# A helical minibinder for Paenibacillus acyl carrier protein

The starting design was a 63-residue minibinder with two helices joined by a loop. It had no well-defined position on its target, an acyl carrier protein from Paenibacillus. All structures and outcomes described here were computed, not measured in a laboratory.

Target sequence: MDIGNQVRMLMSVDGCGILQAGEIQDTRTLYDIGLDSLRFMELVILLEERFGIELPDDILEVEPETMVSDIIGAVEACLIKKREQSSYGLTGDEANG

Starting binder sequence: GPSLEEEVTERVIAELREIIEELAENGEFDQRENAKALIRFLRERFKILRVEIRRELEEELAQ

Co-folded model of the target and the binder:
Amino acid sequence: MDIGNQVRMLMSVDGCGILQAGEIQDTRTLYDIGLDSLRFMELVILLEERFGIELPDDILEVEPETMVSDIIGAVEACLIKKREQSSYGLTGDEANG
Amino acid sequence: GPSLEEEVTERVIAELREIIEELAENGEFDQRENAKALIRFLRERFKILRVEIRRELEEELAQ
């Protein structure tokens, strides 16, 4: 499952949100899709658990008008940084499963 | 079926959701406290819950 789909699922009724995953579009704001400050806190925890990352301080102060794509991008950036910090990046196809 | 780790994760998330919902119902989010402090609390709570729930599920499976 690609990263964007996983993030949108966590923003949906299958995670911490109130909309179906198909209603969550990358250009909608977190506030627009019903993610108030409470659900955003839950989302941060869900994202960190799902992807094994820790979101940076800047994103933790994210405002409700932040877009879905901004969150997806933040997750992607953390995964890239996590891979670089390990210094054991494989250029091949063997992903940690 | 889901692995043990998936079941642990699902239960931890459900427990965190209950905590967050209770905090909202009690008006704990009415003050403009720093989101960082709340996230820090939830991160610590998550770690504790993960250990406890894993132990409980392992005990249930050992019955």

Each design was made from the best one so far, called the current lead.

## Side chains along the two helices

For L38Q, in the binder's second helix, the predicted binding outlook was neutral. Exchanging leucine for a polar amide left the binder without a reliable placement, and the mutation was not kept.

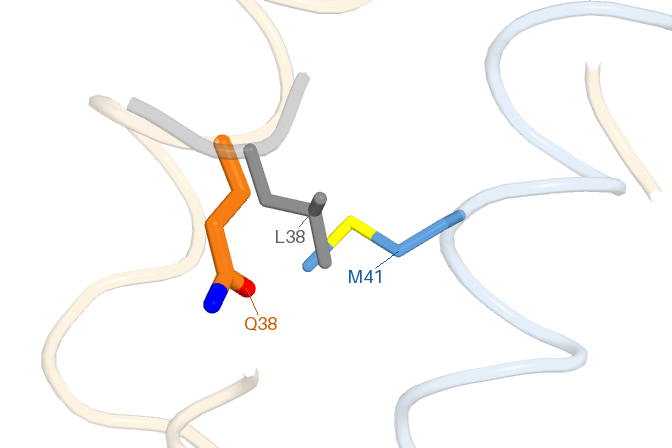
Binder mutation L38Q near target M41, with the old side chain in gray, the new one in orange and the target residue in blue. The close-ups each come from a single predicted structure, whose polar contacts are dashed; the text counts only contacts that most of the models share.

A24W, in the first helix, was predicted to do nothing to binding. The much larger side chain did not settle the binder on the target, so alanine stayed.

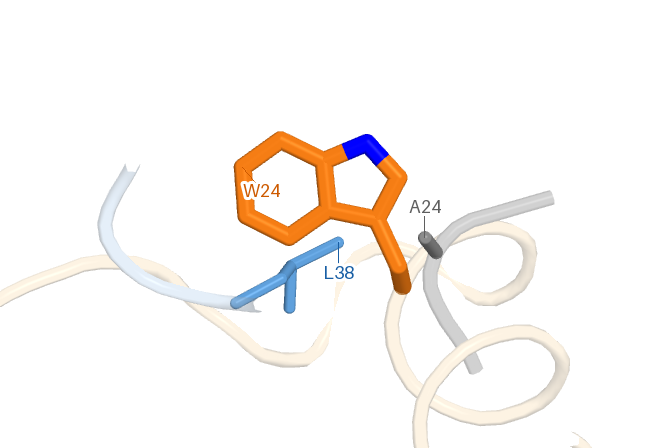
Binder mutation A24W near target L38.

In the computational screen, F46W in the second helix left predicted binding unchanged. Neither aromatic ring gave a defined complex, and the starting design remained the current lead.

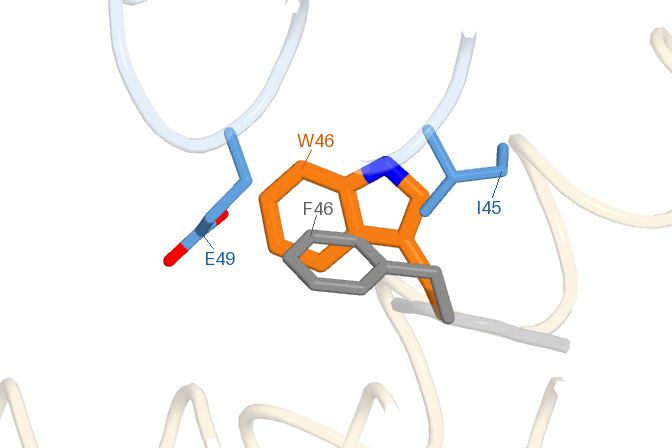
Binder mutation F46W near target I45 and E49.

The binder bearing F46R outperformed the current lead in the prediction and replaced it. A defined interface appeared, in which binder R46 formed salt bridges with target E48, E49 and E54 and rested against E49. A long, positively charged side chain probably suited this acidic cluster as neither ring could.

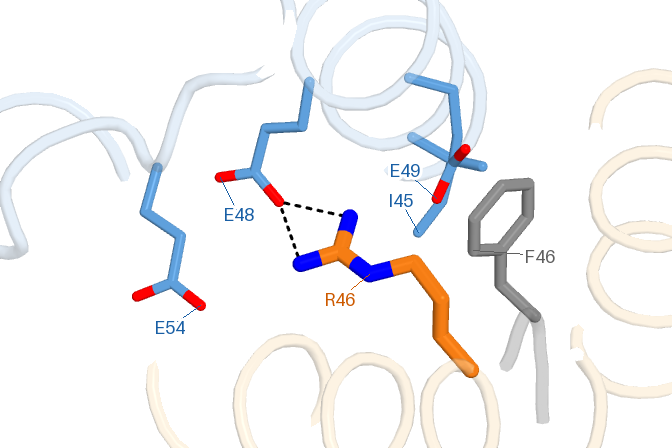
Binder mutation F46R near target I45, E48, E49 and E54.

For R43W, also in the second helix, the predicted outlook was strongly negative. Binder R43 had formed salt bridges with target E48 and D57, lain against E54 and hydrogen-bonded to the backbone of L55. With tryptophan the binder could no longer be placed reliably, presumably because a bulky, uncharged ring could not supply that polar network. R43 was retained.

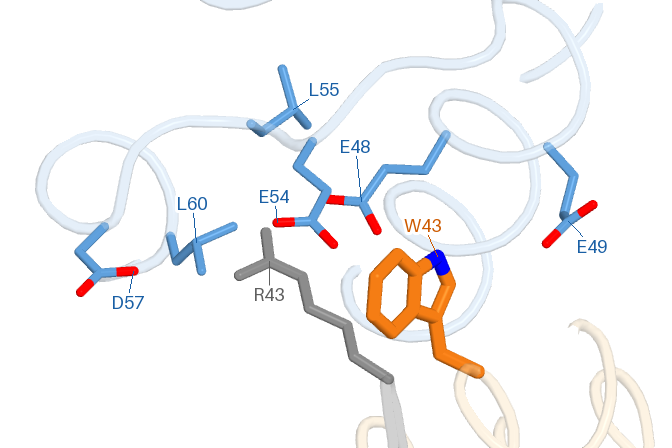
Binder mutation R43W, laid onto the earlier design's pose, near target E48, E54, L55 and D57.

R46L was predicted to reduce binding and was discarded. The salt bridges to target E48, E49 and E54 disappeared along with the defined placement. Leucine thus resembled phenylalanine and tryptophan, suggesting that hydrophobic bulk alone was insufficient here.

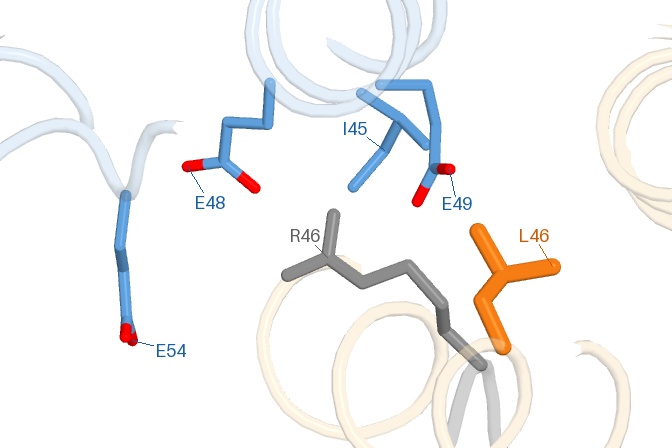
Binder mutation R46L near target I45, E48, E49 and E54.

## Along the target helix from S37 to E49

In the screen, R17Y in the first helix together with A35Q in the second was predicted to strengthen binding. Binder R17 had hydrogen-bonded to the backbone of target G15 and lain against E42, whereas Y17 packed against E42 and L46. Binder A35 had only grazed target M41 and L60, while the longer, polar Q35 met M41 and hydrogen-bonded to S37. Binder A24 and F29 also gained contact with target L38 and S37, respectively. Both mutations were carried forward, although this design could not separate their effects.

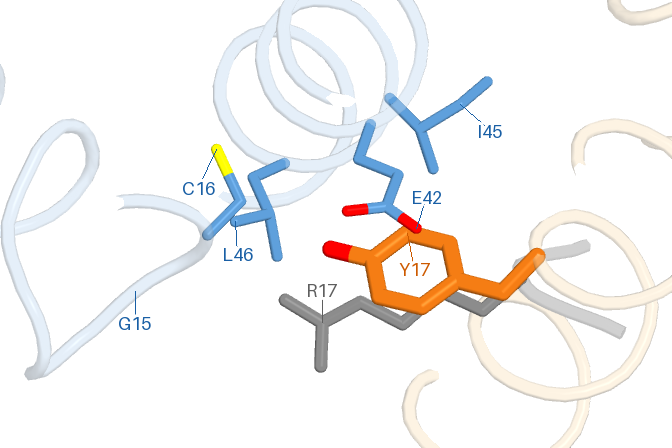
Binder mutation R17Y near target G15, E42 and L46.

The binder bearing Y17D, F29I, Q35A and R46Q was predicted to underperform the current lead and was set aside. D17 put a negative charge beside target E42, A35 gave up the hydrogen bond to target S37, and Q46 replaced the salt bridges with a hydrogen bond to target E49. In the binder's loop, I29 preserved the packing against target S37, L38 and M41. Charge repulsion and lost polar contacts were plausible causes, but no single mutation could be blamed.

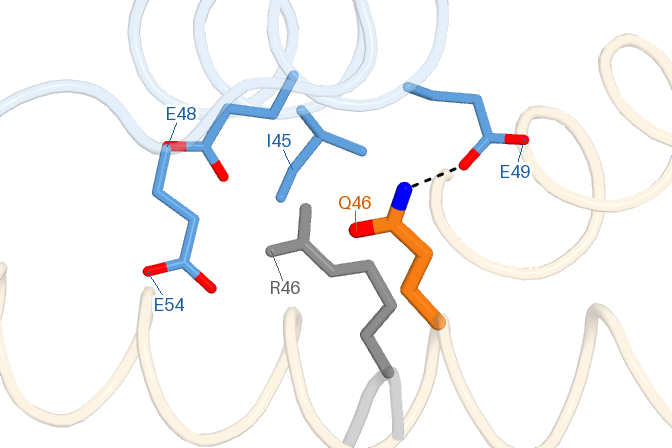
Binder mutation R46Q near target I45, E48, E49 and E54.

For the reversion Y17R, the predicted outlook was neutral, so Y17 stayed. Arginine traded the packing against target E42 and L46 for its former hydrogen bond to the G15 backbone, while binder Q35 redirected its hydrogen bond to the backbone of target S37. Because this design kept A35Q without the tyrosine, it suggested that A35Q had supplied most of the pair's earlier gain.

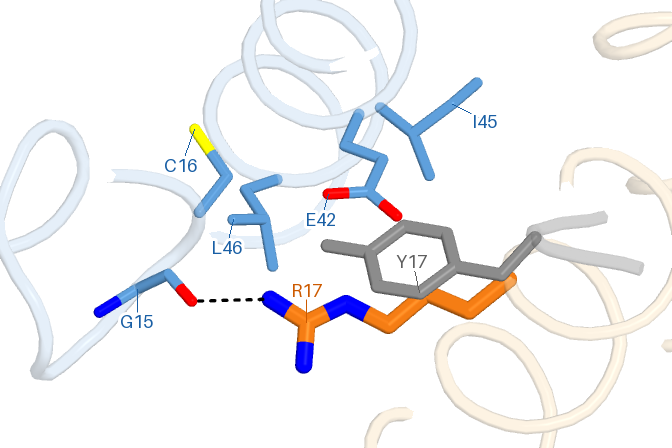
Binder mutation Y17R near target G15, E42 and L46.

The combination of I13M, L16W, F29W and R46K was predicted to reduce binding sharply. Binder I13 had packed against target L46 and E49, L16 against I45, and F29 against S37, L38 and M41, while R46 had engaged the acidic cluster. Afterward, no dependable placement remained. The tryptophans may have crowded the interface, or lysine may have lacked arginine's reach, but the effects were inseparable. None of the mutations was kept.

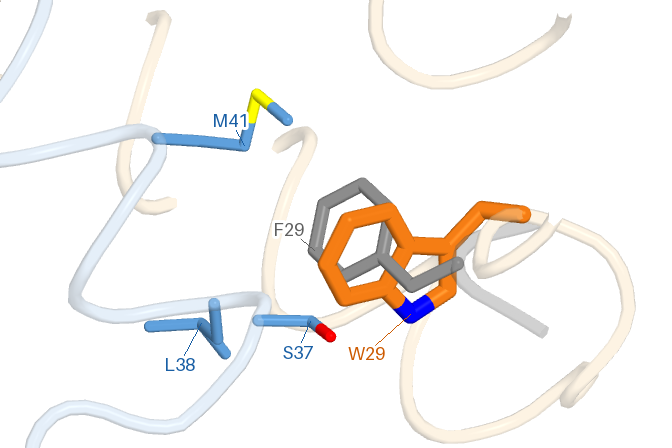
Binder mutation F29W, laid onto the earlier design's pose, near target S37, L38 and M41.

## Around target D57 and E42

The screen predicted that R40N, in the second helix, would leave binding unchanged. Binder R40 had formed a salt bridge with target D57, whereas the shorter, neutral asparagine found no lasting partner. Binder K36 gained contact with D57, perhaps compensating. The hydrogen bond from binder Q35 to target S37 was also lost, so neither it nor the salt bridge seemed essential. The current lead kept R40.

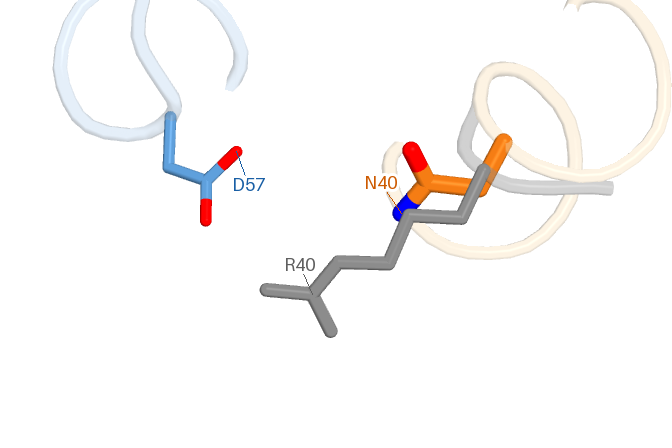
Binder mutation R40N near target D57.

The binder bearing E21L, in the first helix, was predicted to perform like the current lead and was not adopted. Leucine removed a negative charge close to target E42 but only brushed target L38. Any repulsion from binder E21 apparently cost little.

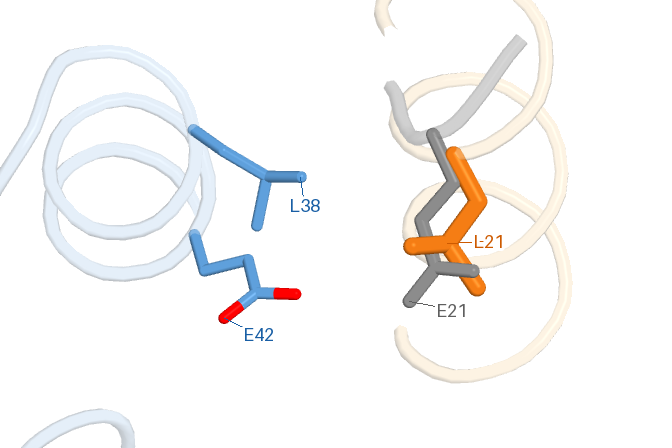
Binder mutation E21L near target L38 and E42.

For Y17K, the computed outlook was neutral. Lysine kept the contact with target L46 but not with E42, while binder K36 and L42 gained packing against target D57 and I45, respectively. Its long aliphatic stem may have partly replaced the ring. Y17 remained in the current lead.

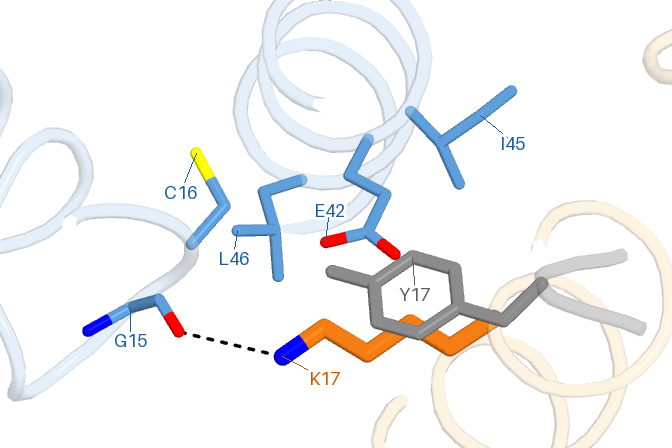
Binder mutation Y17K near target E42, I45 and L46.

## The patch around target L38 and M41

I20V, in the first helix, was predicted to enhance binding and gave the new current lead. Binder I20 had touched target L38, M41 and E42, whereas the smaller valine touched only L38. Elsewhere, binder V12 and I13 gained packing against target I45, binder L16 reached target L38, and binder E21 no longer lay close to target E42. Trimming the side chain may have let its neighbors settle against the hydrophobic surface.

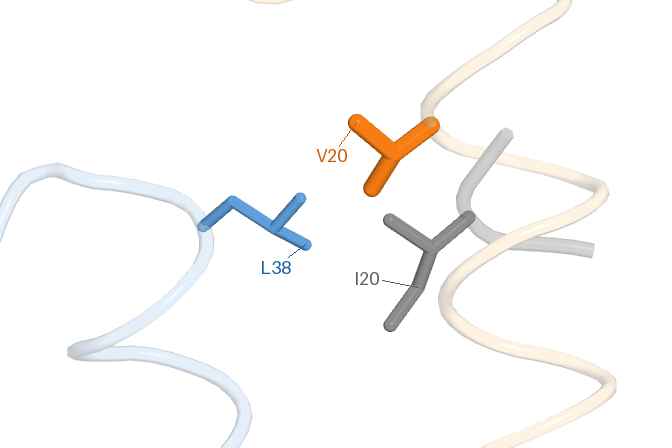
Binder mutation I20V near target L38, with the old binder laid onto the new pose.

Screened in this background, Y17R was predicted to weaken binding and was rejected. Tyrosine had packed against target L38 and E42 and hydrogen-bonded to E42. Arginine formed a salt bridge with E42 and a hydrogen bond to the G15 backbone, but the new packing by binder V12, I13 and L16 was lost, and binder E21 again approached E42. Those losses probably outweighed the salt bridge, which would explain why a previously neutral mutation now carried a cost.

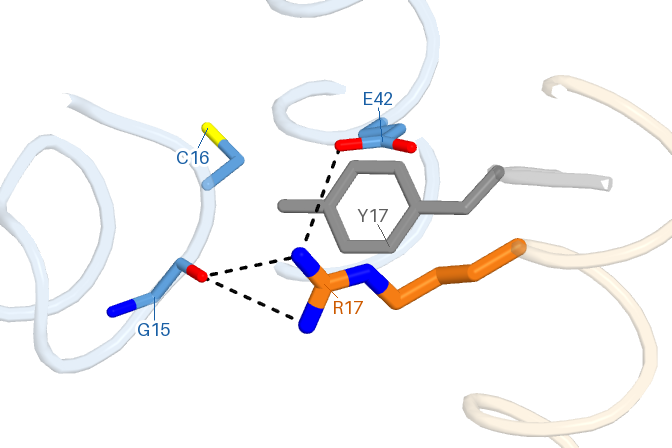
Binder mutation Y17R near target G15, C16 and E42, with the old binder laid onto the new pose.

The binder bearing the loop mutation F29S matched the current lead in the prediction and was not carried forward. Phenylalanine had covered target S37, L38 and M41, while serine made no persistent contact. Gains elsewhere may have offset this: binder I13 met target L46, Q35 hydrogen-bonded to S37, and K36 reached D57.

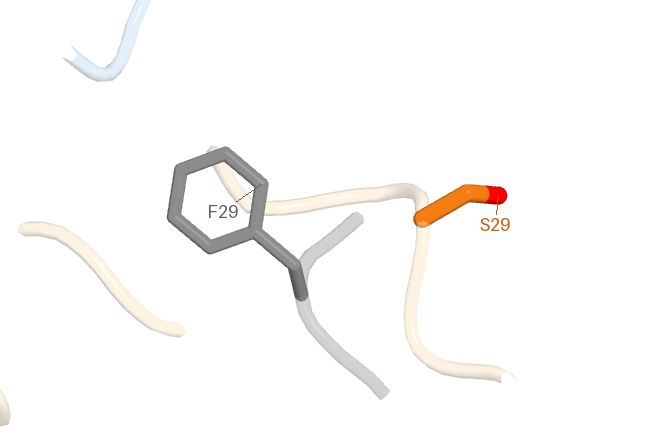
Binder mutation F29S, with the old binder laid onto the new pose and no target residue near enough to draw.

## Both ends of the target helix

For T9H in the first helix combined with R43K in the second, the predicted outlook was strongly negative. Binder T9 had only skimmed target I45, L46 and E49, whereas H9 packed against and hydrogen-bonded to E49. Binder K43 kept the links to target E48 and the L55 backbone but exchanged E54 for D57 as a salt-bridge partner. The binder shifted, pulling its V12 off target I45 and its L16 off target L38 and M41. That lost packing may have mattered, though the contacts did not fully explain so large a drop. Neither mutation was tested alone, and both were discarded.

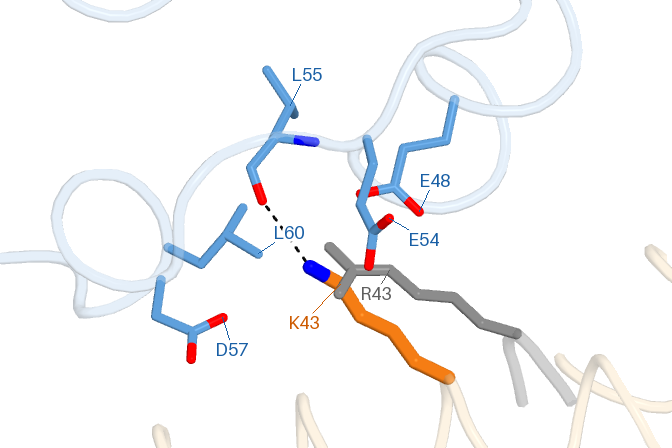
Binder mutation R43K near target E48, E54, L55 and D57.

Together, T9S, V20I, F29V and E33G were predicted to enhance binding, and all were kept. Binder S9 hydrogen-bonded to target E49, and the restored I20 again spanned target L38, M41 and E42. In the loop, V29 preserved phenylalanine's contacts, while G33, like the glutamate before it, had no stable partner. The binder shifted, bringing Y17 against target I45 and into a hydrogen bond with the E42 backbone, although the packing gained with I20V was lost. The benefit may have come from this overall reseating and could not be assigned to any one mutation.

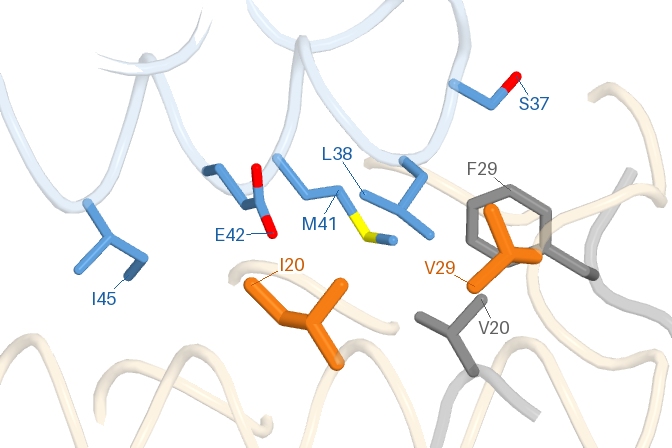
Binder mutations F29V and V20I near target S37, L38, M41, E42 and I45.

## The complete interface

This last design was the best overall, with a well-defined modelled interface and far better predicted binding than the start. Its net mutations were T9S, R17Y, F29V, E33G, A35Q and F46R.

Final binder sequence: GPSLEEEVSERVIAELYEIIEELAENGEVDQRGNQKALIRFLRERRKILRVEIRRELEEELAQ

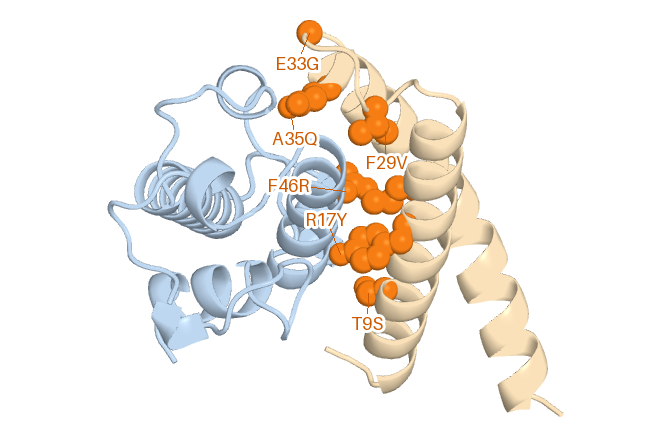
The whole final complex, with the target in pale blue, the binder in pale orange and side chains that differ from the start as orange spheres.

Above all, the predictions favored arginine at binder positions 43 and 46, facing the target's acidic patch of E48, E49 and E54. Binder R50 and S9 added polar contacts to E49. Hydrophobic replacements for either key arginine left the complex undefined, and designs with lysine at either position or glutamine at 46 also fared worse, although those carried other mutations.

Beside that patch, the predictions favored moderately sized nonpolar side chains over target L38, M41, V44, I45 and L60, supplied by binder L16, I20, V29, L38, I39 and L42. Glutamine appeared preferable to alanine at binder position 35, next to target S37 and M41. Isoleucine or valine could serve at position 20, depending on the background, and tyrosine was the most dependable choice at 17. Binder positions 21, 29 and 40 each tolerated a substitution.

The predictions argued most clearly against giving up R43 or R46. More tentatively, because the evidence came from combined mutations, they discouraged an acidic residue at binder position 17, beside target E42, and tryptophans at binder positions 16 and 29.